Biochemist: How does a small protein grip a surface where greasy side chains lie beside charged arginines? Our target is a cupin domain-containing protein.

Its sequence: MKTVARILAIPAVTCWLIRRAQRTPYAHLDGYMSRWWLLNPYDQKTHTTKHSWFPWSVRIHHILRRDNDRALHDHPWNARTFILHGWYREVREDGSCIRRVAGDTARLNFGEFHQITEVSAGGVWTLFVTSKFQGMWGFKVDGVKVPFWEYLARKNDE

The starting minibinder: WEDEKYSKKYSSEEIKKLLKILMKALKNTDFDLNDPDDRIYFAALAILIILAYDDYFFVKKKK

Computed backbone of the complex, before any changes:
Amino acid sequence: MKTVARILAIPAVTCWLIRRAQRTPYAHLDGYMSRWWLLNPYDQKTHTTKHSWFPWSVRIHHILRRDNDRALHDHPWNARTFILHGWYREVREDGSCIRRVAGDTARLNFGEFHQITEVSAGGVWTLFVTSKFQGMWGFKVDGVKVPFWEYLARKNDE
Amino acid sequence: WEDEKYSKKYSSEEIKKLLKILMKALKNTDFDLNDPDDRIYFAALAILIILAYDDYFFVKKKK
Repeated sequence: MKTVARILAIPAVTCWLIRRAQRTPYAHLDGYMSRWWLLNPYDQKTHTTKHSWFPWSVRIHHILRRDNDRALHDHPWNARTFILHGWYREVREDGSCIRRVAGDTARLNFGEFHQITEVSAGGVWTLFVTSKFQGMWGFKVDGVKVPFWEYLARKNDE
Repeated sequence: WEDEKYSKKYSSEEIKKLLKILMKALKNTDFDLNDPDDRIYFAALAILIILAYDDYFFVKKKK
């Protein structure tokens, strides 16, 4: 996998990936992250895969800042990120602090909790690959996974 | 995504070079296809190759 990650981070490949993805923007998070599809498997109405036998998505993310939430979060599917340009730092549930640089790859599976704590100036570009939906994502609070809707509702009631 | 400087147009020869890079990556990576995670990464690389071919034929038709 490291060889694939290094190849994707070759500037000519990275530029092509980004340019191709910009044809299909989706759900940008202003001031935090811009997102684009390279491959969108989902039905636009149901938000489930159009074909149950083809669950994979391929996305480009441009992450502009760190995560704001104090708690670590996971994801609703098994996923892998490939760092194309720039870097970010993350913490994992075991307390490890890891810097991910261009040419790196990391797993972001369902039930694997992390938080992005620092992002390089100008942001970090990643290719993000997801598989079949596994369940609800959420935040780890006092050793317990709290669904994202419950966590965010508590935050808003402060 | 960047500013208008991202607007580089790719020639069929440039896309052909990208295809060679991606195909070499596919052939030279030791995937364990019994591992579900490796199947995901193999599929992702194959998809990128298909998208590059799509761009290649699109550019050739514009010529």

Structural biologist: It must bury nonpolar surface without stranding charges away from water. Every structure and binding outcome here is computed, not measured. Each mutant is built from and compared with the reference, the best binder so far.

Biochemist: Is W1Y/K8Y predicted to be worse at binding than the start?

Structural biologist: Both are binder loop positions with unknown contacts, since the start has no reliable placement. Yes, it is expected to be worse. The mutant doesn't settle either, so contacts offer no explanation.

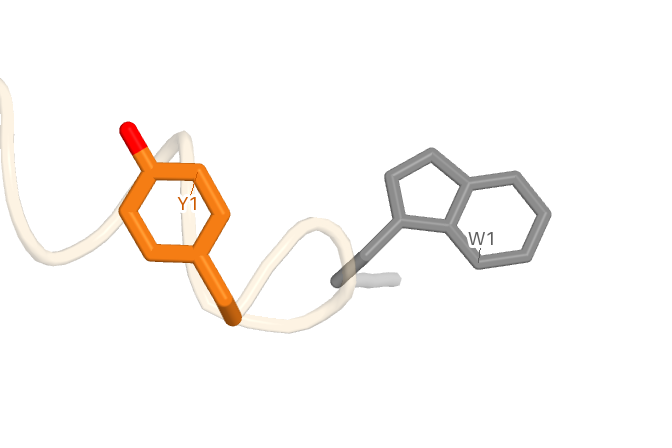
W1Y, with the old side chain gray and the new orange; target residues, blue in close-ups, are too distant to appear. In every panel, a dashed line is a polar contact in that particular model; the text counts only contacts that most of the models share.

Biochemist: How does W1M/M23L/A52L affect recognition?

Structural biologist: These sit in the binder's loop, first helix and second helix, respectively, again without known contacts. Predicted recognition is essentially the same, so the start stays. Binder L52 rests against target W16, while the other new residues find no lasting partner.

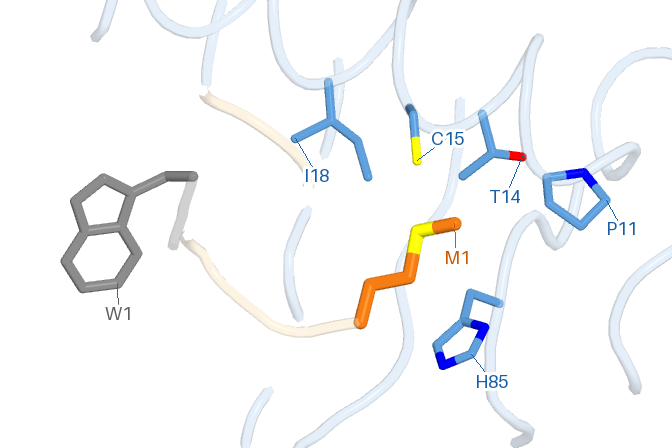
W1M, with target P11, T14, C15, I18 and H85.

Biochemist: Would ordering W1L/I15L/A52L give me a better predicted binder?

Structural biologist: Binder I15, in the first helix, likewise has no defined partner. Yes, the prediction is better, and this becomes the reference. Binder L52 packs against target W16, which binder L15 grazes. A52L brings no gain in the previous combination, so W1L or I15L probably contributes.

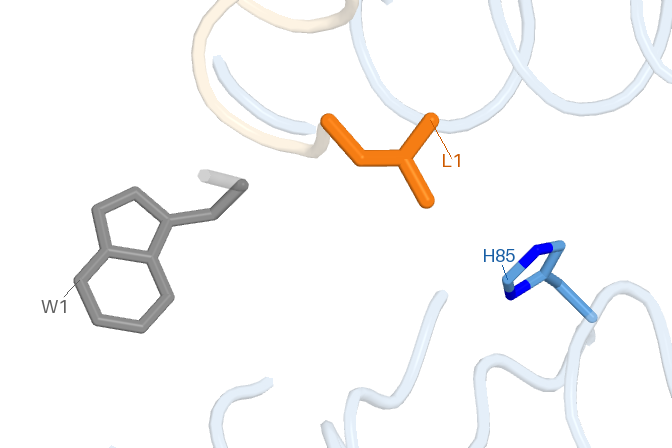
W1L, with target H85.

Biochemist: Is the predicted binding of I21W/D55Q worse than that of this reference?

Structural biologist: Binder I21 brushes target I7, I10 and V13. Binder D55, in the second helix, hydrogen-bonds to target W16 and forms salt bridges with target R20 and R23. Yes, predicted binding is far worse, with no dependable placement. Glutamine lacks the charge for those bridges, and tryptophan may crowd the first helix.

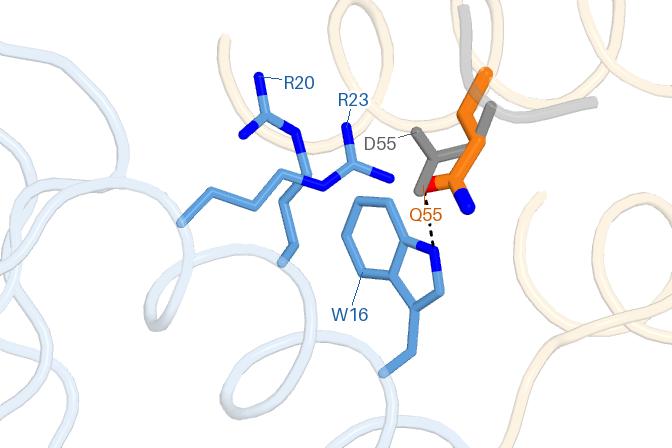
D55Q, with target W16, R20 and R23.

Biochemist: Help me understand what S7N/L48V/L52R does to recognition.

Structural biologist: Binder loop residue S7 grazes target R19, binder L48 meets target L17 and L38, and binder L52 meets target W16. Predicted recognition suffers greatly, and the docking becomes uncertain. Shortening one leucine and replacing another with a charge plausibly spoils nonpolar packing.

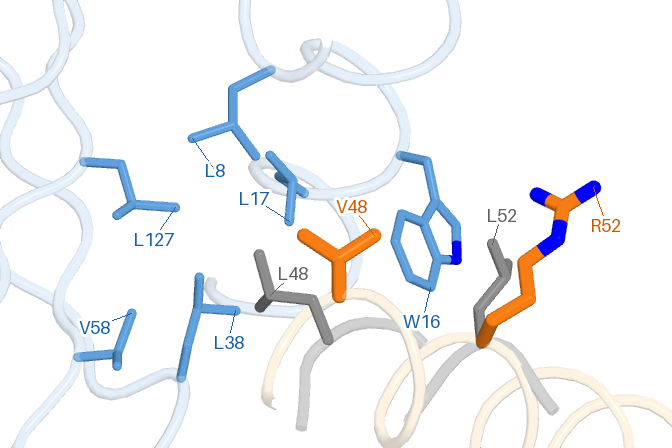
L48V/L52R, with target L8, W16, L17, L38, V58 and L127.

Biochemist: Should I expect a better binder if I order K5M/D55F?

Structural biologist: Binder loop residue K5 has no steady partner, whereas D55 pairs with target R20 and R23. No, it is predicted to be far worse, without a settled position. Both mutants lacking the aspartate fare badly, suggesting its charge matters, though neither isolates it.

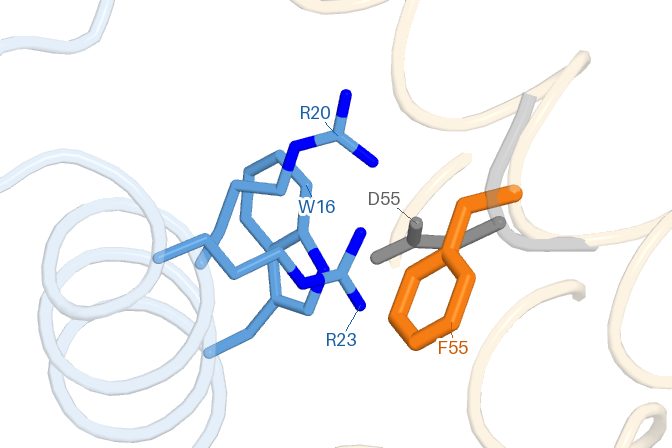
D55F, with target W16, R20 and R23.

Biochemist: Is L22W/I40F worse than the reference?

Structural biologist: Binder L22 skims target I7 and V13; binder I40, in the second helix, lies against target W56 and S131. Yes, computed binding is far worse. No trustworthy arrangement emerges. Both substitutions add bulk, so crowding is possible, but either could be responsible.

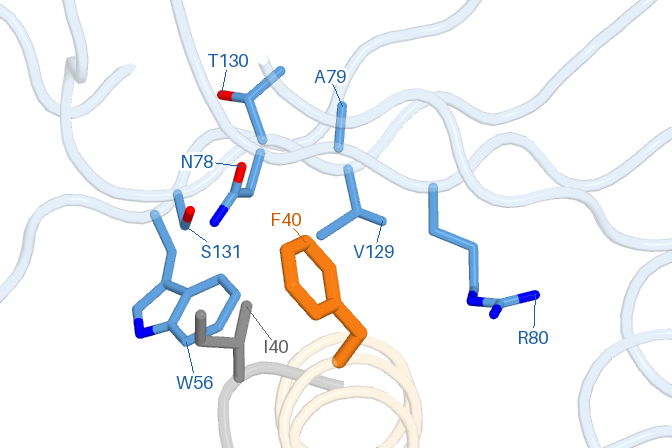
I40F, with target W56, N78, A79, R80 and V129 to S131.

Biochemist: What happens to recognition with E2Q/Y41L?

Structural biologist: Binder loop residue E2 makes no lasting contact; binder Y41 packs against target M1 and R80, hydrogen-bonding to the latter. Modelled recognition suffers greatly, leaving no reliable placement. Leucine lacks both ring and hydroxyl, which may explain the loss.

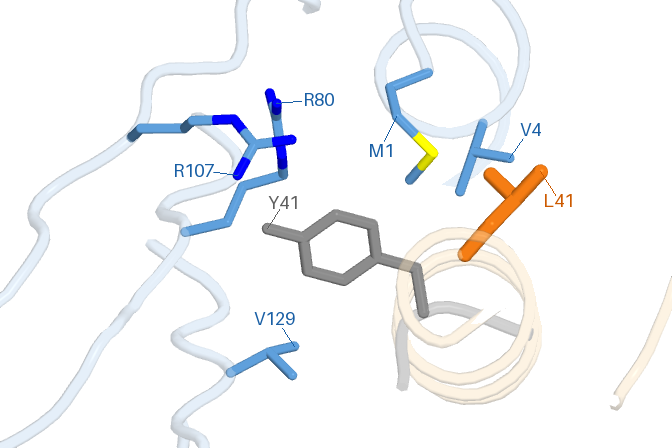
Y41L, with target M1, V4, R80, R107 and V129.

Biochemist: Would ordering I40F/A43V improve on what I have?

Structural biologist: Binder I40 touches target W56 and S131, while A43, a helical turn along the binder, has no steady contact. Yes, it is predicted to be far better and becomes the reference. Binder F40 keeps those partners and adds target N78, A79, R80, V129 and T130. Binder V43 meets target W56 and V129, and binder D37 gains a salt bridge with target R80, though some contacts elsewhere disappear. Ring and valine seem to fill this patch together, casting suspicion on L22W in the earlier pairing.

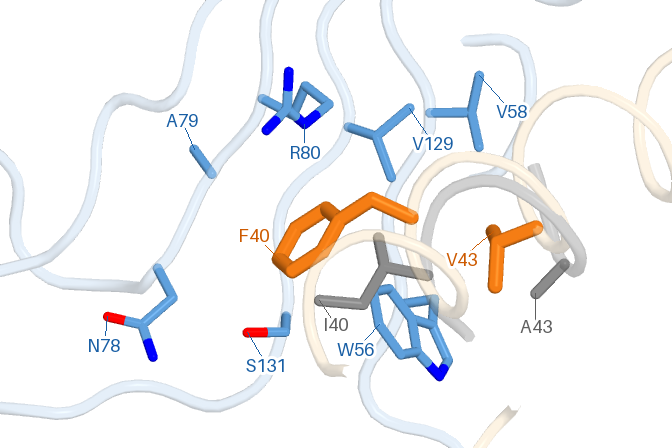
I40F/A43V, with target W56, V58, N78, A79, R80, V129 and S131.

Biochemist: Is K9E/Y41D predicted to bind less well?

Structural biologist: Binder loop residue K9 grazes target R19; binder Y41 now contacts target M1, V4, R80, F82 and T105. Yes, the prediction is worse. The binder shifts, its E9 forming a salt bridge with target K50 and its D41 with target R80. Those bridges apparently cannot replace the ring's broad packing and binder Y10's lost contacts with target W16 and R19.

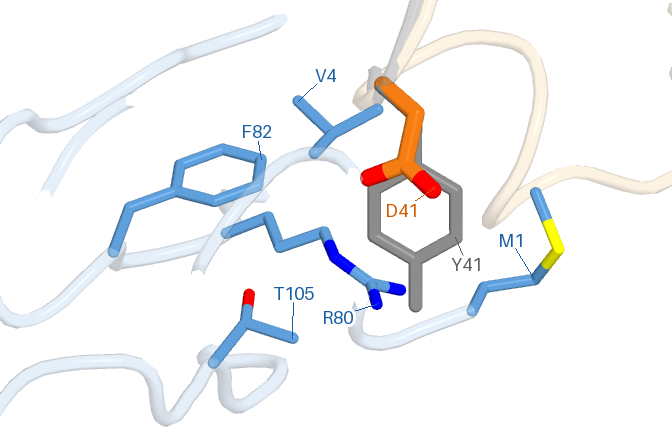
Y41D, with target M1, V4, R80, F82 and T105.

Biochemist: Can you explain the effect of L1W/F40I/L52A on recognition?

Structural biologist: Binder L1 has no stable partner, F40 fills the patch around target W56, and L52 leans on target W16. Predicted recognition suffers. Binder I40 retains only target R80 and V129, while binder A52 still reaches target W16. Losing the ring is a likely cause, though the smaller alanine may contribute.

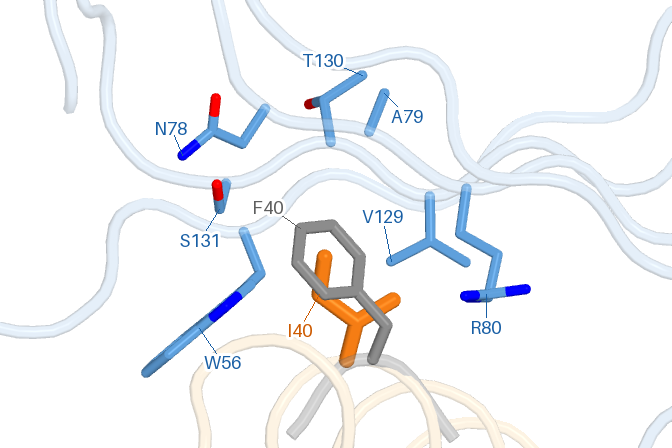
F40I, with target W56, N78, A79, R80 and V129 to S131.

Biochemist: Would L48T/L51G be expected to give me a better binder?

Structural biologist: In the binder's second helix, L48 touches target L17; L51 packs against target W16, R20 and L38, with a backbone hydrogen bond to that arginine. Yes, it is predicted to be better and becomes the reference. Binder T48 meets target L8 and L17, and binder G51 keeps the backbone bond. Binder L45 gains packing with target V4, and binder D55 with target W16. Smaller side chains may let the helix seat more comfortably.

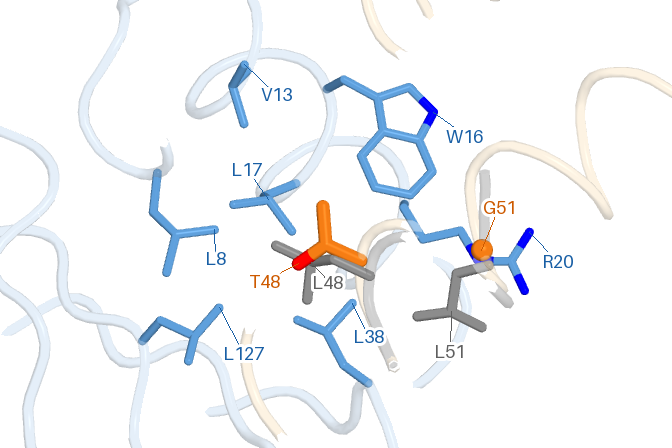
L48T/L51G, with target L8, V13, W16, L17, R20, L38 and L127.

Biochemist: Is E2N/V59A computed to be worse at binding?

Structural biologist: Neither binder E2 nor V59, in its second helix, touches the target consistently. Yes, predicted binding is far worse, with no credible docking. The contacts don't explain this.

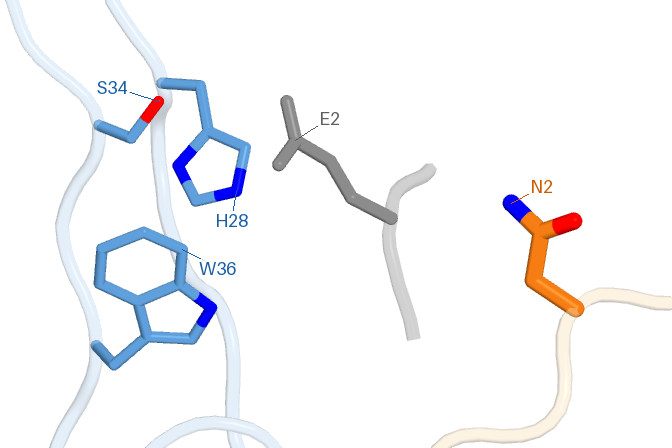
E2N, with target H28, S34 and W36.

Biochemist: How does recognition respond to K9D/T48F?

Structural biologist: Binder K9 brushes target R19, and binder T48 sits against target L8 and L17. Predicted recognition suffers greatly. Binder D9 still grazes that arginine, but binder F48 switches to target V13 and W16, and binder L22, F31 and D55 lose packing contacts. The ring may wedge the surfaces apart.

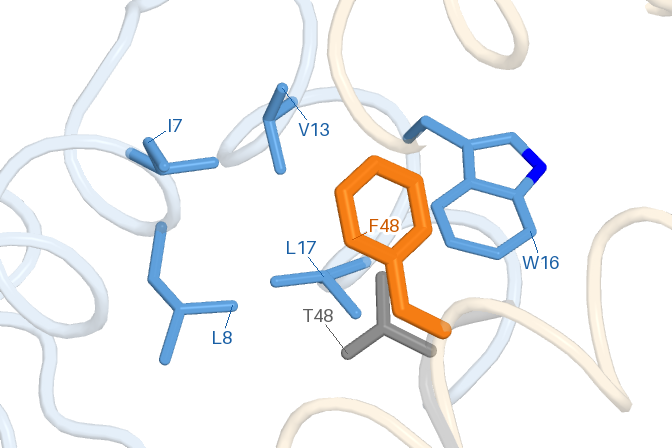
T48F, with target I7, L8, V13, W16 and L17.

Biochemist: Would I gain by ordering E4F/N34K?

Structural biologist: Both binder loop residues lack steady contacts. No, expect an equivalent binder, so the reference stays. Binder F4 reaches target T14, C15, I18 and H85, while binder K34 remains unengaged. Extra contact brings no evident benefit here.

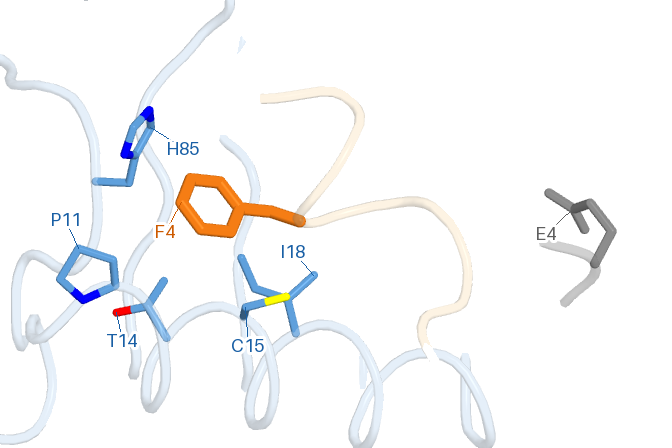
E4F, with target P11, T14, C15, I18 and H85.

Biochemist: Is D3K/P36E/I47V worse than the reference?

Structural biologist: Binder D3 and P36 have no regular partners; binder I47, in the second helix, meets target strand residues L38, L39 and V58. No, predicted binding is comparable, and the reference stays. Binder V47 keeps those contacts, suggesting valine suffices. Binder E36 adds a hydrogen bond to target N78 and a salt bridge with target R107, without net gain.

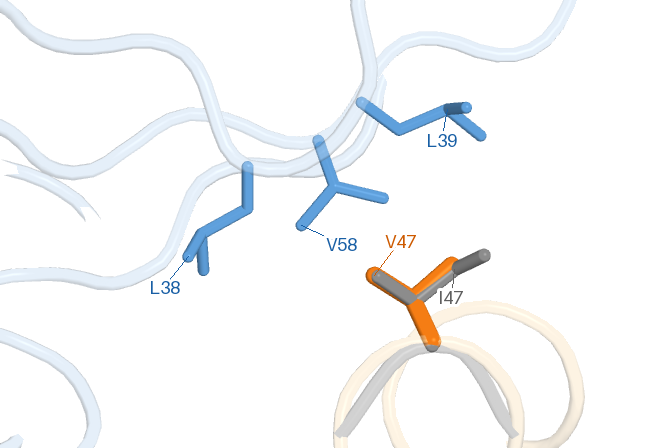
I47V, with target L38, L39 and V58.

Biochemist: Which design comes out best overall?

Structural biologist: W1L/I15L/I40F/A43V/L48T/L51G/A52L, predicted to bind far better than the start, with a confidently modelled interface.

Its sequence: LEDEKYSKKYSSEELKKLLKILMKALKNTDFDLNDPDDRFYFVALAITIIGLYDDYFFVKKKK

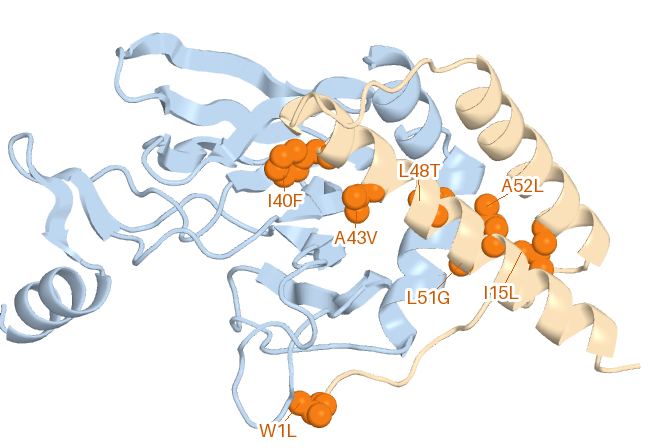
The final complex, with the target pale blue, the binder pale orange and side chains differing from the start as orange spheres.

Biochemist: What does this target want from a binder?

Structural biologist: The predictions favor an interface carried by the binder's second helix, although grouped substitutions leave individual preferences as inferences. At one end, they favor aromatic binder F40 and Y41, with nonpolar V43, over the patch around target W56, R80 and V129. Further along the binder, they favor isoleucine or valine at 47, compact T48 and G51, and leucine at 52 against target W16, which binder Y10 and L18 also cover. Acids flank this packing: binder D37 pairs with target R80 and R107, binder D54 with target R20, and binder D55 with target R20 and R23.

They argue against removing the binder's rings at 40 and 41 or its charge at 55, adding large aromatics at 21, 22 or 48, and placing arginine at 52. They also counsel caution at binder positions 2 and 59, even though neither makes steady contact.